# Mutating a helical minibinder against an Agitococcus HIT protein

The starting design is a 78-residue minibinder that lays two helices across a patch of helices and loops on its target, a histidine triad (HIT) family protein from Agitococcus. All structures and binding effects described here come from computational prediction, not from experiments.

Target sequence: MPTIFEKIIAGQAPCHKIAETNLALAFLDIRPLSKGHTLVIPKRHSLDLLAIEQHDLFAVMDLAQQVAKRQMTVLAADGITVWQHNRKAGGQDVFHFHTHVIPRWNGKKLNRPAPLATQQELAALAQLLQF

Starting binder sequence: NKLKIFLKLMAEVISNYFNRIPSRTEEFIEEKAEELGLSPGEVSPKEVAEYAKELIKKELKQLARVLIEMVEKFLKNN

Predicted structure:
Amino acid sequence: MPTIFEKIIAGQAPCHKIAETNLALAFLDIRPLSKGHTLVIPKRHSLDLLAIEQHDLFAVMDLAQQVAKRQMTVLAADGITVWQHNRKAGGQDVFHFHTHVIPRWNGKKLNRPAPLATQQELAALAQLLQF
Amino acid sequence: NKLKIFLKLMAEVISNYFNRIPSRTEEFIEEKAEELGLSPGEVSPKEVAEYAKELIKKELKQLARVLIEMVEKFLKNN
């Protein structure tokens, strides 16, 4: 059964896209830990860090770097948290490799729990952040 | 509703840029102090002022570009 990320890549589910390259896709998390929280995924399905092929991993991390730089400029983030989870024990909740790029501001905590963001807020953020 | 969200984002970006100026100046002071084996209060006020001036120029120029881009994207898509 395909994950939600396969459906997004196939155009069968919506997302708020930030950027797309030949091998990777970046879009907003619908339950953001901070304003602008972005997911970066390979277009080819790979389960986790242990399974992903090197050229896909490099493409994902290259796009993640560009997203982080965009967040630093456009949203004036003070820092960036990057994390990636592997398997249930590692905290993985969608079984398609994905890197979180989370902008941070001094003195602001992450949203825990992360509420579902509205479609209008996500659309406005994506419009601003996309490149 | 879209205009309200846009103005809120603009205000947040402006605030974030202004907050970043003193934050990065403090980081500069701490880094310079560690480099020279000084306490933060012993870092040259002249060097701090010069750093802050250049930072203000860069940050405000970048803020202007970002705000213009925000307005242009809003108009294009709304």

On the binder's first helix, I5 and L9 rest against the target helix spanning Q120 to L128, and E12 pairs with target K35. Binder N16, Y17 and R20 hydrogen-bond to the target backbone between M72 and A77, while S23 bonds to target N106. The second helix sets Q62, V66 and E69 against target R70, T73 and V74, and places M70, K73 and N77 around target Q127 and L128.

Each mutant is made from, and compared with, the best design so far, called the incumbent. Mutations always refer to binder residues.

1. R20F/M70Y/K73Q alters the arginine that bonds to the backbone of target M72 and A77, the methionine against target L128, and the lysine that bonds to the backbone of target Q127, L128 and Q130. Predicted affinity decreases sharply, and the starting design stays. The mutant cannot be placed reliably on the target. Lost backbone bonds are a plausible cause, since a phenylalanine side chain cannot donate them, but the three effects are not separable.

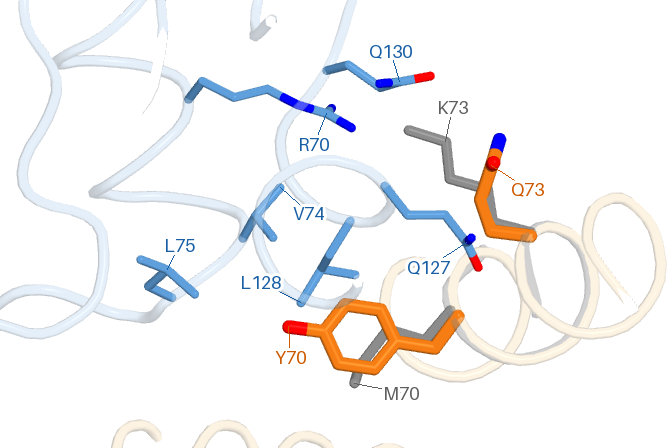
K73Q and M70Y, laid onto the earlier design's pose near target R70, Q127 and L128, with old side chains gray, new ones orange and target residues blue. These views use one predicted model apiece and draw its polar contacts as dashes; the text goes by what most predictions agree on, which may be fewer bonds.

2. M70A trims the methionine lying against target L128. The mutant is predicted to bind more tightly and becomes the incumbent. A70 only grazes L128, and binder K73 loses its bond to that residue's backbone, but binder M10 now meets the leucine. A small side chain here may let the helices settle around L128 more comfortably.

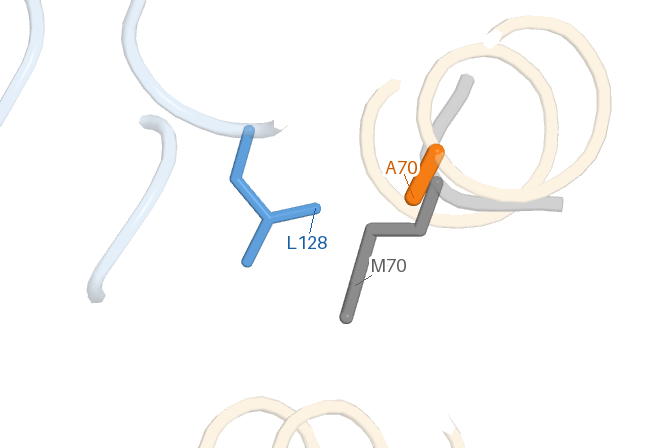
M70A beside target L128.

3. E12Y/E50S/A64G/L75K replaces the glutamate salt-bridged to target K35, along with three residues that make no lasting target contact. Predicted binding is improved, and all four mutations are carried forward. Y12 gives up the salt bridge but lies against both K35 and target W105. An aromatic ring suits a lysine's hydrocarbon stem and a neighboring indole, which may explain the gain, although E12Y is not tested alone.

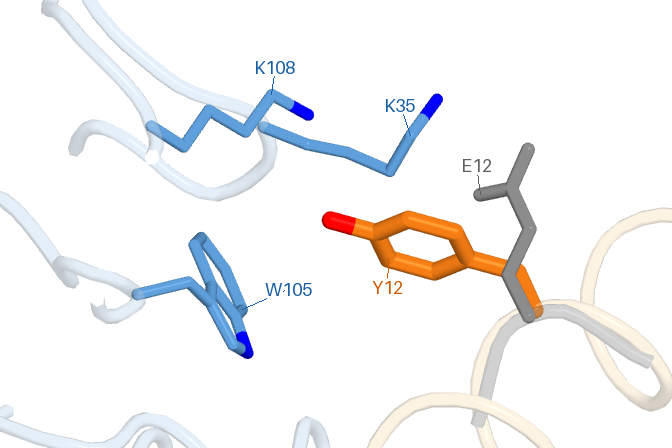
E12Y with target K35, W105 and K108.

4. I5L/N16L/Y17I/R20Q changes the residue touching target Q120 and the side chains that bond to the backbone of target M72, T73, L75 and A77. The combination is predicted to be strongly deleterious and is dropped. No dependable binding geometry emerges. Leucine and isoleucine side chains cannot form hydrogen bonds, so the target backbone probably loses important partners.

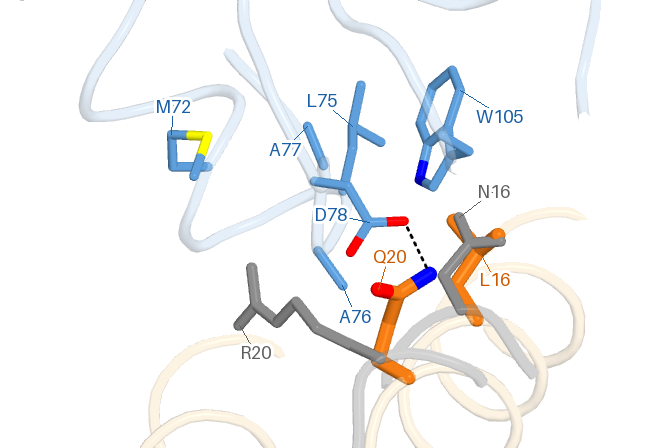
R20Q and N16L near target M72, L75, A77 and W105.

5. In A11K/P22I/E59Q/Q62L, only Q62 starts with a persistent contact, against target T73. Predicted binding is essentially unchanged, so the incumbent stands. None of the new side chains engages the target, which suggests that the contact from Q62 is dispensable.

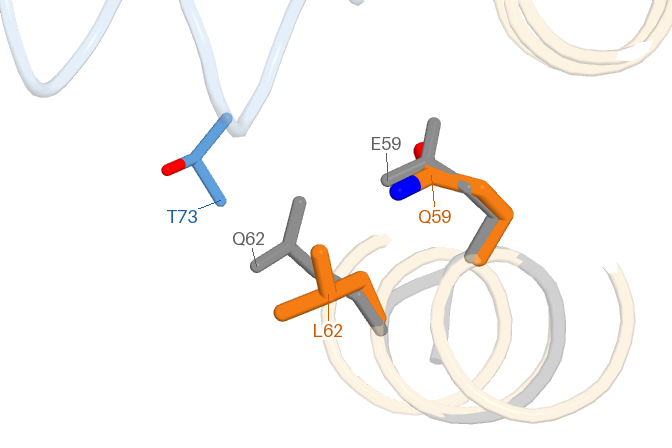
Q62L and E59Q with target T73.

6. L9F/Y17K/R20K/Q62F replaces the leucine now nestled among target A124, L125 and L128, two residues that bond to the target backbone, and the glutamine on target T73. This mutant is predicted to bind far more weakly and is set aside. Its position on the target is uncertain. Phenylalanine may crowd the leucine's niche, or the lysines may fail to reproduce the hydrogen-bond geometry of tyrosine and arginine.

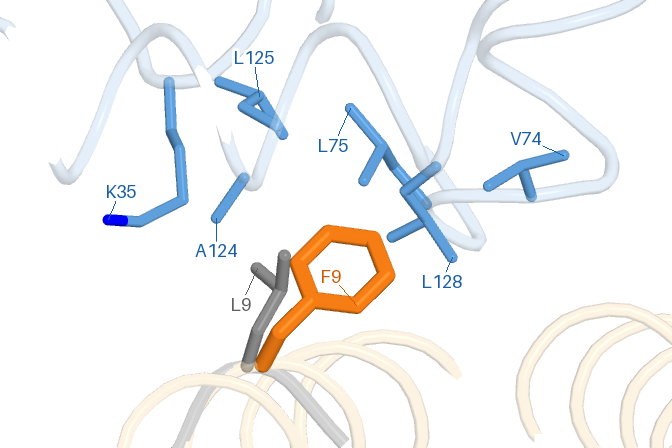
L9F, laid onto the earlier design's pose, among target residues including A124, L125 and L128.

7. F74S removes an aromatic ring that just brushes target Q127. The mutation is predicted to be neutral and is not kept. Serine makes similarly marginal contact, so the ring seems to add little at this edge of the interface.

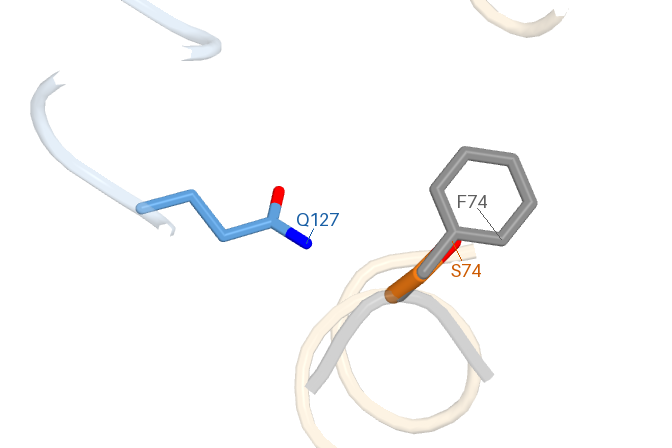
F74S next to target Q127.

8. I5T puts a smaller, polar side chain where isoleucine leans on target Q120. Predicted affinity holds about level, and I5 stays. Threonine preserves the contact and adds a hydrogen bond to Q120. That bond may merely replace ones both groups would otherwise make with water.

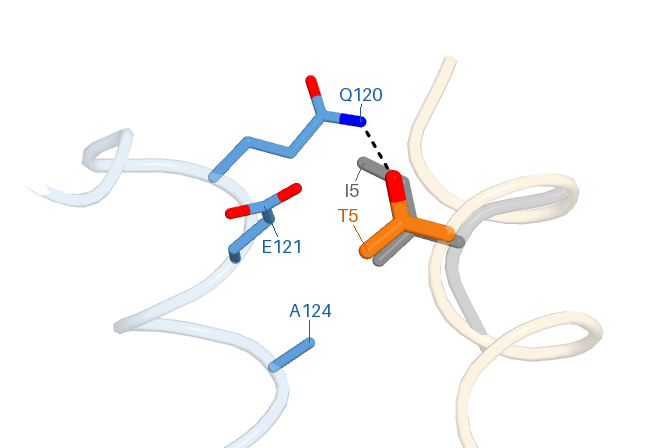
I5T with target Q120, E121 and A124.

9. Q62P substitutes proline for the second-helix glutamine that touches target T73. Predicted binding is reduced, and the mutant is discarded. The contact disappears, but it also disappears in mutant 5 at no apparent cost. The likelier cause is proline itself, which lacks a backbone amide hydrogen and tends to distort helices.

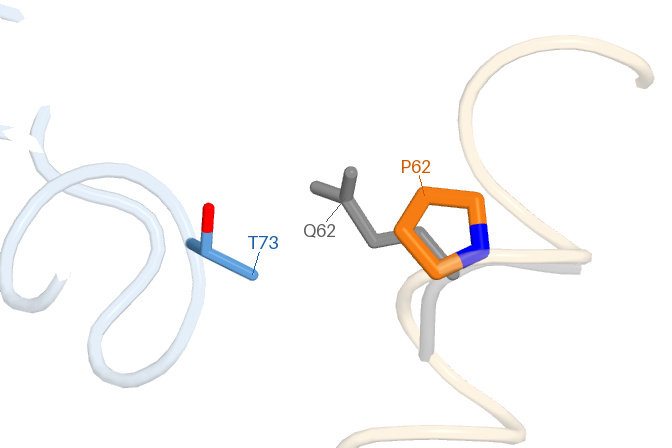
Q62P beside target T73.

10. E59Q, now on its own, removes a charge from a residue with no regular target partner. Predicted binding is unchanged, and the incumbent remains. Glutamine also stays clear of the target, consistent with mutant 5.

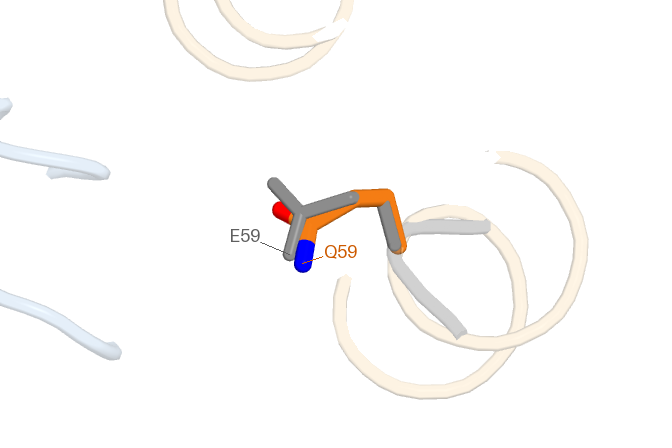
E59Q, with no target residue near enough to draw.

11. E69R reverses the charge of the glutamate that forms a salt bridge with target R70. The swap is predicted to be neutral, and E69 is retained. Two arginines now sit close together, yet no penalty is evident. Water may screen these flexible side chains, leaving the original bridge worth little.

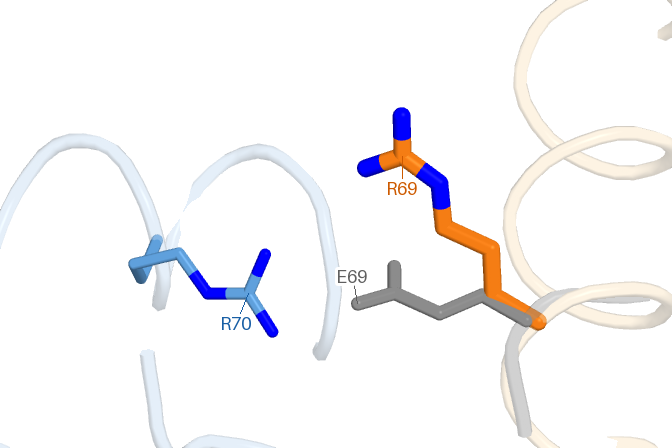
E69R facing target R70.

12. A11K/P22I/E34R/L60M changes four residues, none in sustained contact with the target. Predicted affinity scarcely moves, and the set is not adopted. The replacements also stay off the interface. Binder L9 loses its contact with target L128, a shift that appears tolerable here.

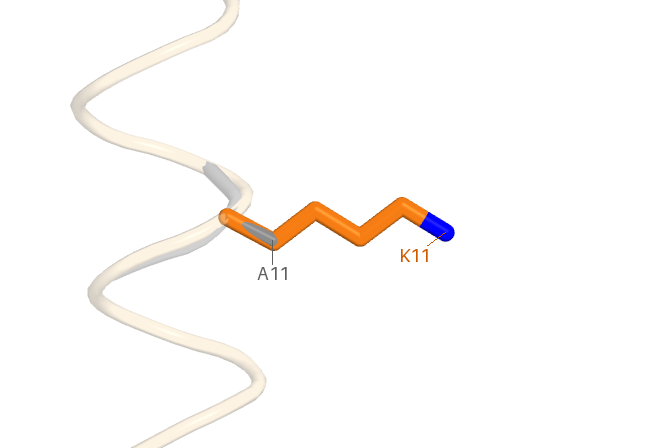
A11K, with no target residue within drawing range.

13. N1D places an acidic side chain at the binder's amino terminus, where asparagine has no stable hold on the target. With predicted binding unchanged, N1 stays. Aspartate finds no partner either, which probably explains the indifference.

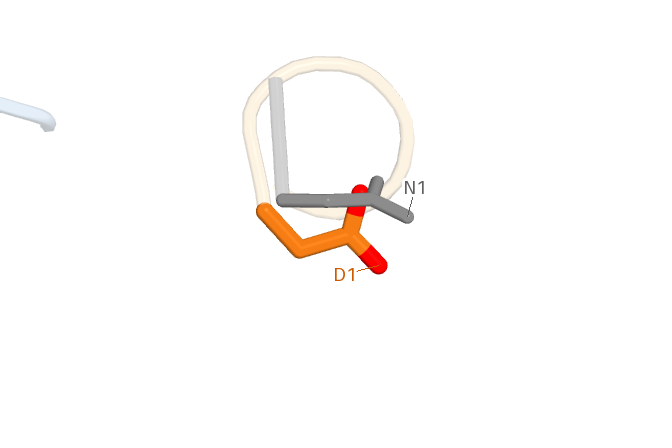
N1D, with no target residue close enough to show.

14. P22I/L60M/I68K alters three helical positions that lack consistent target contacts. Predicted affinity increases, making this mutant the incumbent. The new residues do not engage the target either, so contacts do not explain the gain. Removing a proline could steady the first helix, but P22I also appears in neutral mutants 5 and 12, the latter with L60M. Only I68K is new, though the differing companion mutations prevent giving it the credit.

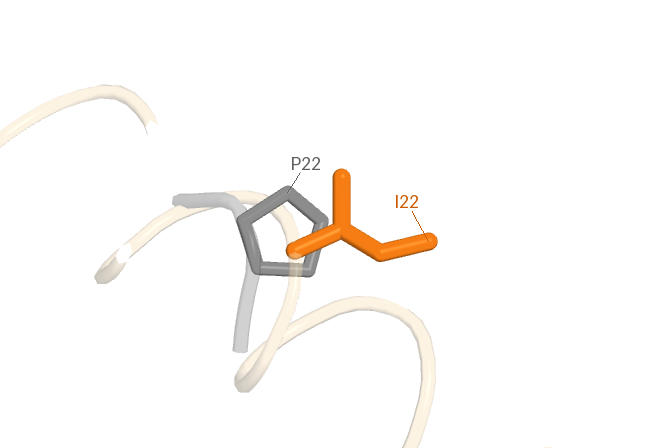
P22I, with no target residue near enough to appear.

15. R20Q shortens and neutralizes the side chain that lies against target A76 and bonds to the backbone of target M72 and A77. The mutant is predicted to bind more weakly, so R20 is kept. Glutamine still touches A76 and bonds to target D78 and the backbone of A76 and A77, but no longer to M72. Binder Y12 also regains a contact with target W105 that has lapsed in the incumbent. Arginine's reach and charge may matter more than these additions, since a positive group suits the exposed carbonyls at the end of a helix.

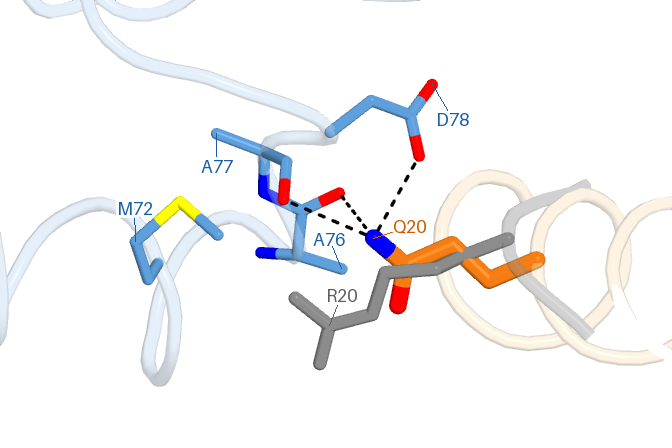
R20Q among target M72, A76, A77 and D78.

16. L9K/S23D/Q62K puts charges in place of the leucine against target A124, L125 and L128, the serine bonded to target N106, and the glutamine on target T73. Predicted binding is greatly reduced, and the incumbent holds. K9 keeps the leucine's neighbors and forms a salt bridge with target E121, but lies near target K35. D23 retains the N106 bond while approaching target D78, and K62 lets go of T73. A charge in a hydrophobic niche and the like-charge pairings could all contribute.

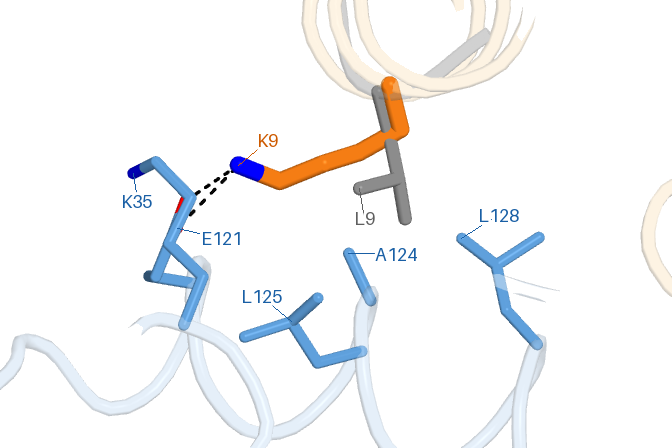
L9K with target K35, E121, A124, L125 and L128.

17. E27D shortens a glutamate that only skims target N106. The change is predicted to be neutral and is not carried forward. Aspartate loses that faint contact, which presumably contributes little.

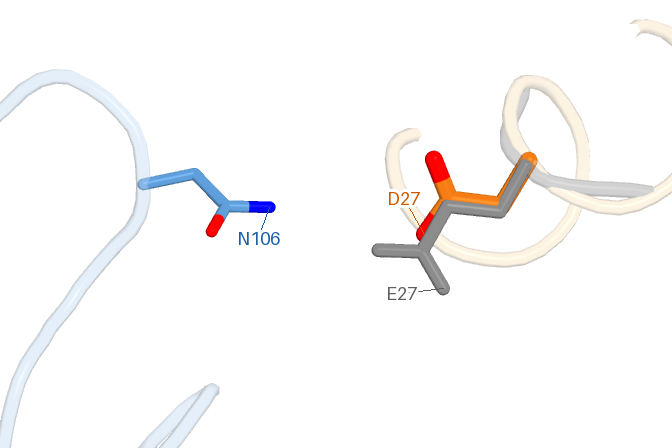
E27D near target N106.

The best design overall is mutant 14, which carries E12Y/P22I/E50S/L60M/A64G/I68K/M70A/L75K relative to the start. It is predicted to bind far more tightly than the starting design, and its interface is modelled with confidence.

Final binder sequence: NKLKIFLKLMAYVISNYFNRIISRTEEFIEEKAEELGLSPGEVSPKEVASYAKELIKKEMKQLGRVLKEAVEKFKKNN

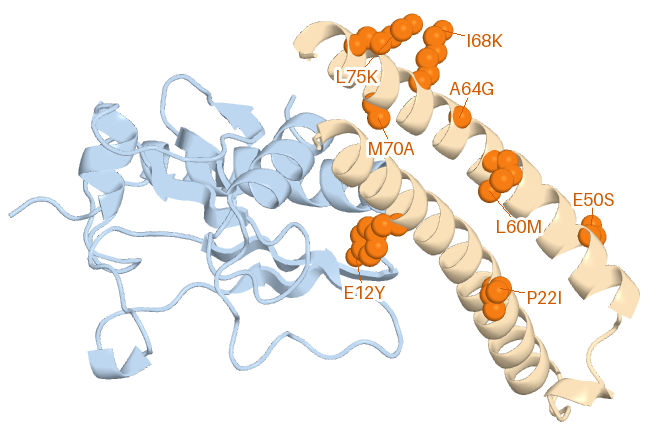
The whole final complex, with the target pale blue, the binder pale orange and side chains that differ from the start as orange spheres.

The predictions favor a binder that offers hydrogen bonds to the target backbone from M72 to A77. Arginine at binder position 20 has the most direct support. N16 and Y17 belong to the same network, and K73 bonds to the backbone near the target's carboxyl terminus, but these three are tested only in combinations.

Around target A124, L125 and L128, the favored arrangement is hydrophobic and modest in bulk: binder L9 and M10, with a small alanine at position 70. Tyrosine at position 12 appears to suit target K35, though it arrives with other mutations. Binder positions 5, 27, 69 and 74 tolerate the single substitutions tried.

The predictions argue against proline at binder position 62 and against trading R20 for glutamine, even with new hydrogen bonds on offer. Less directly, they discourage stripping away the other backbone-bonding side chains, placing a charge or a large ring at position 9, and setting an acidic residue beside target D78.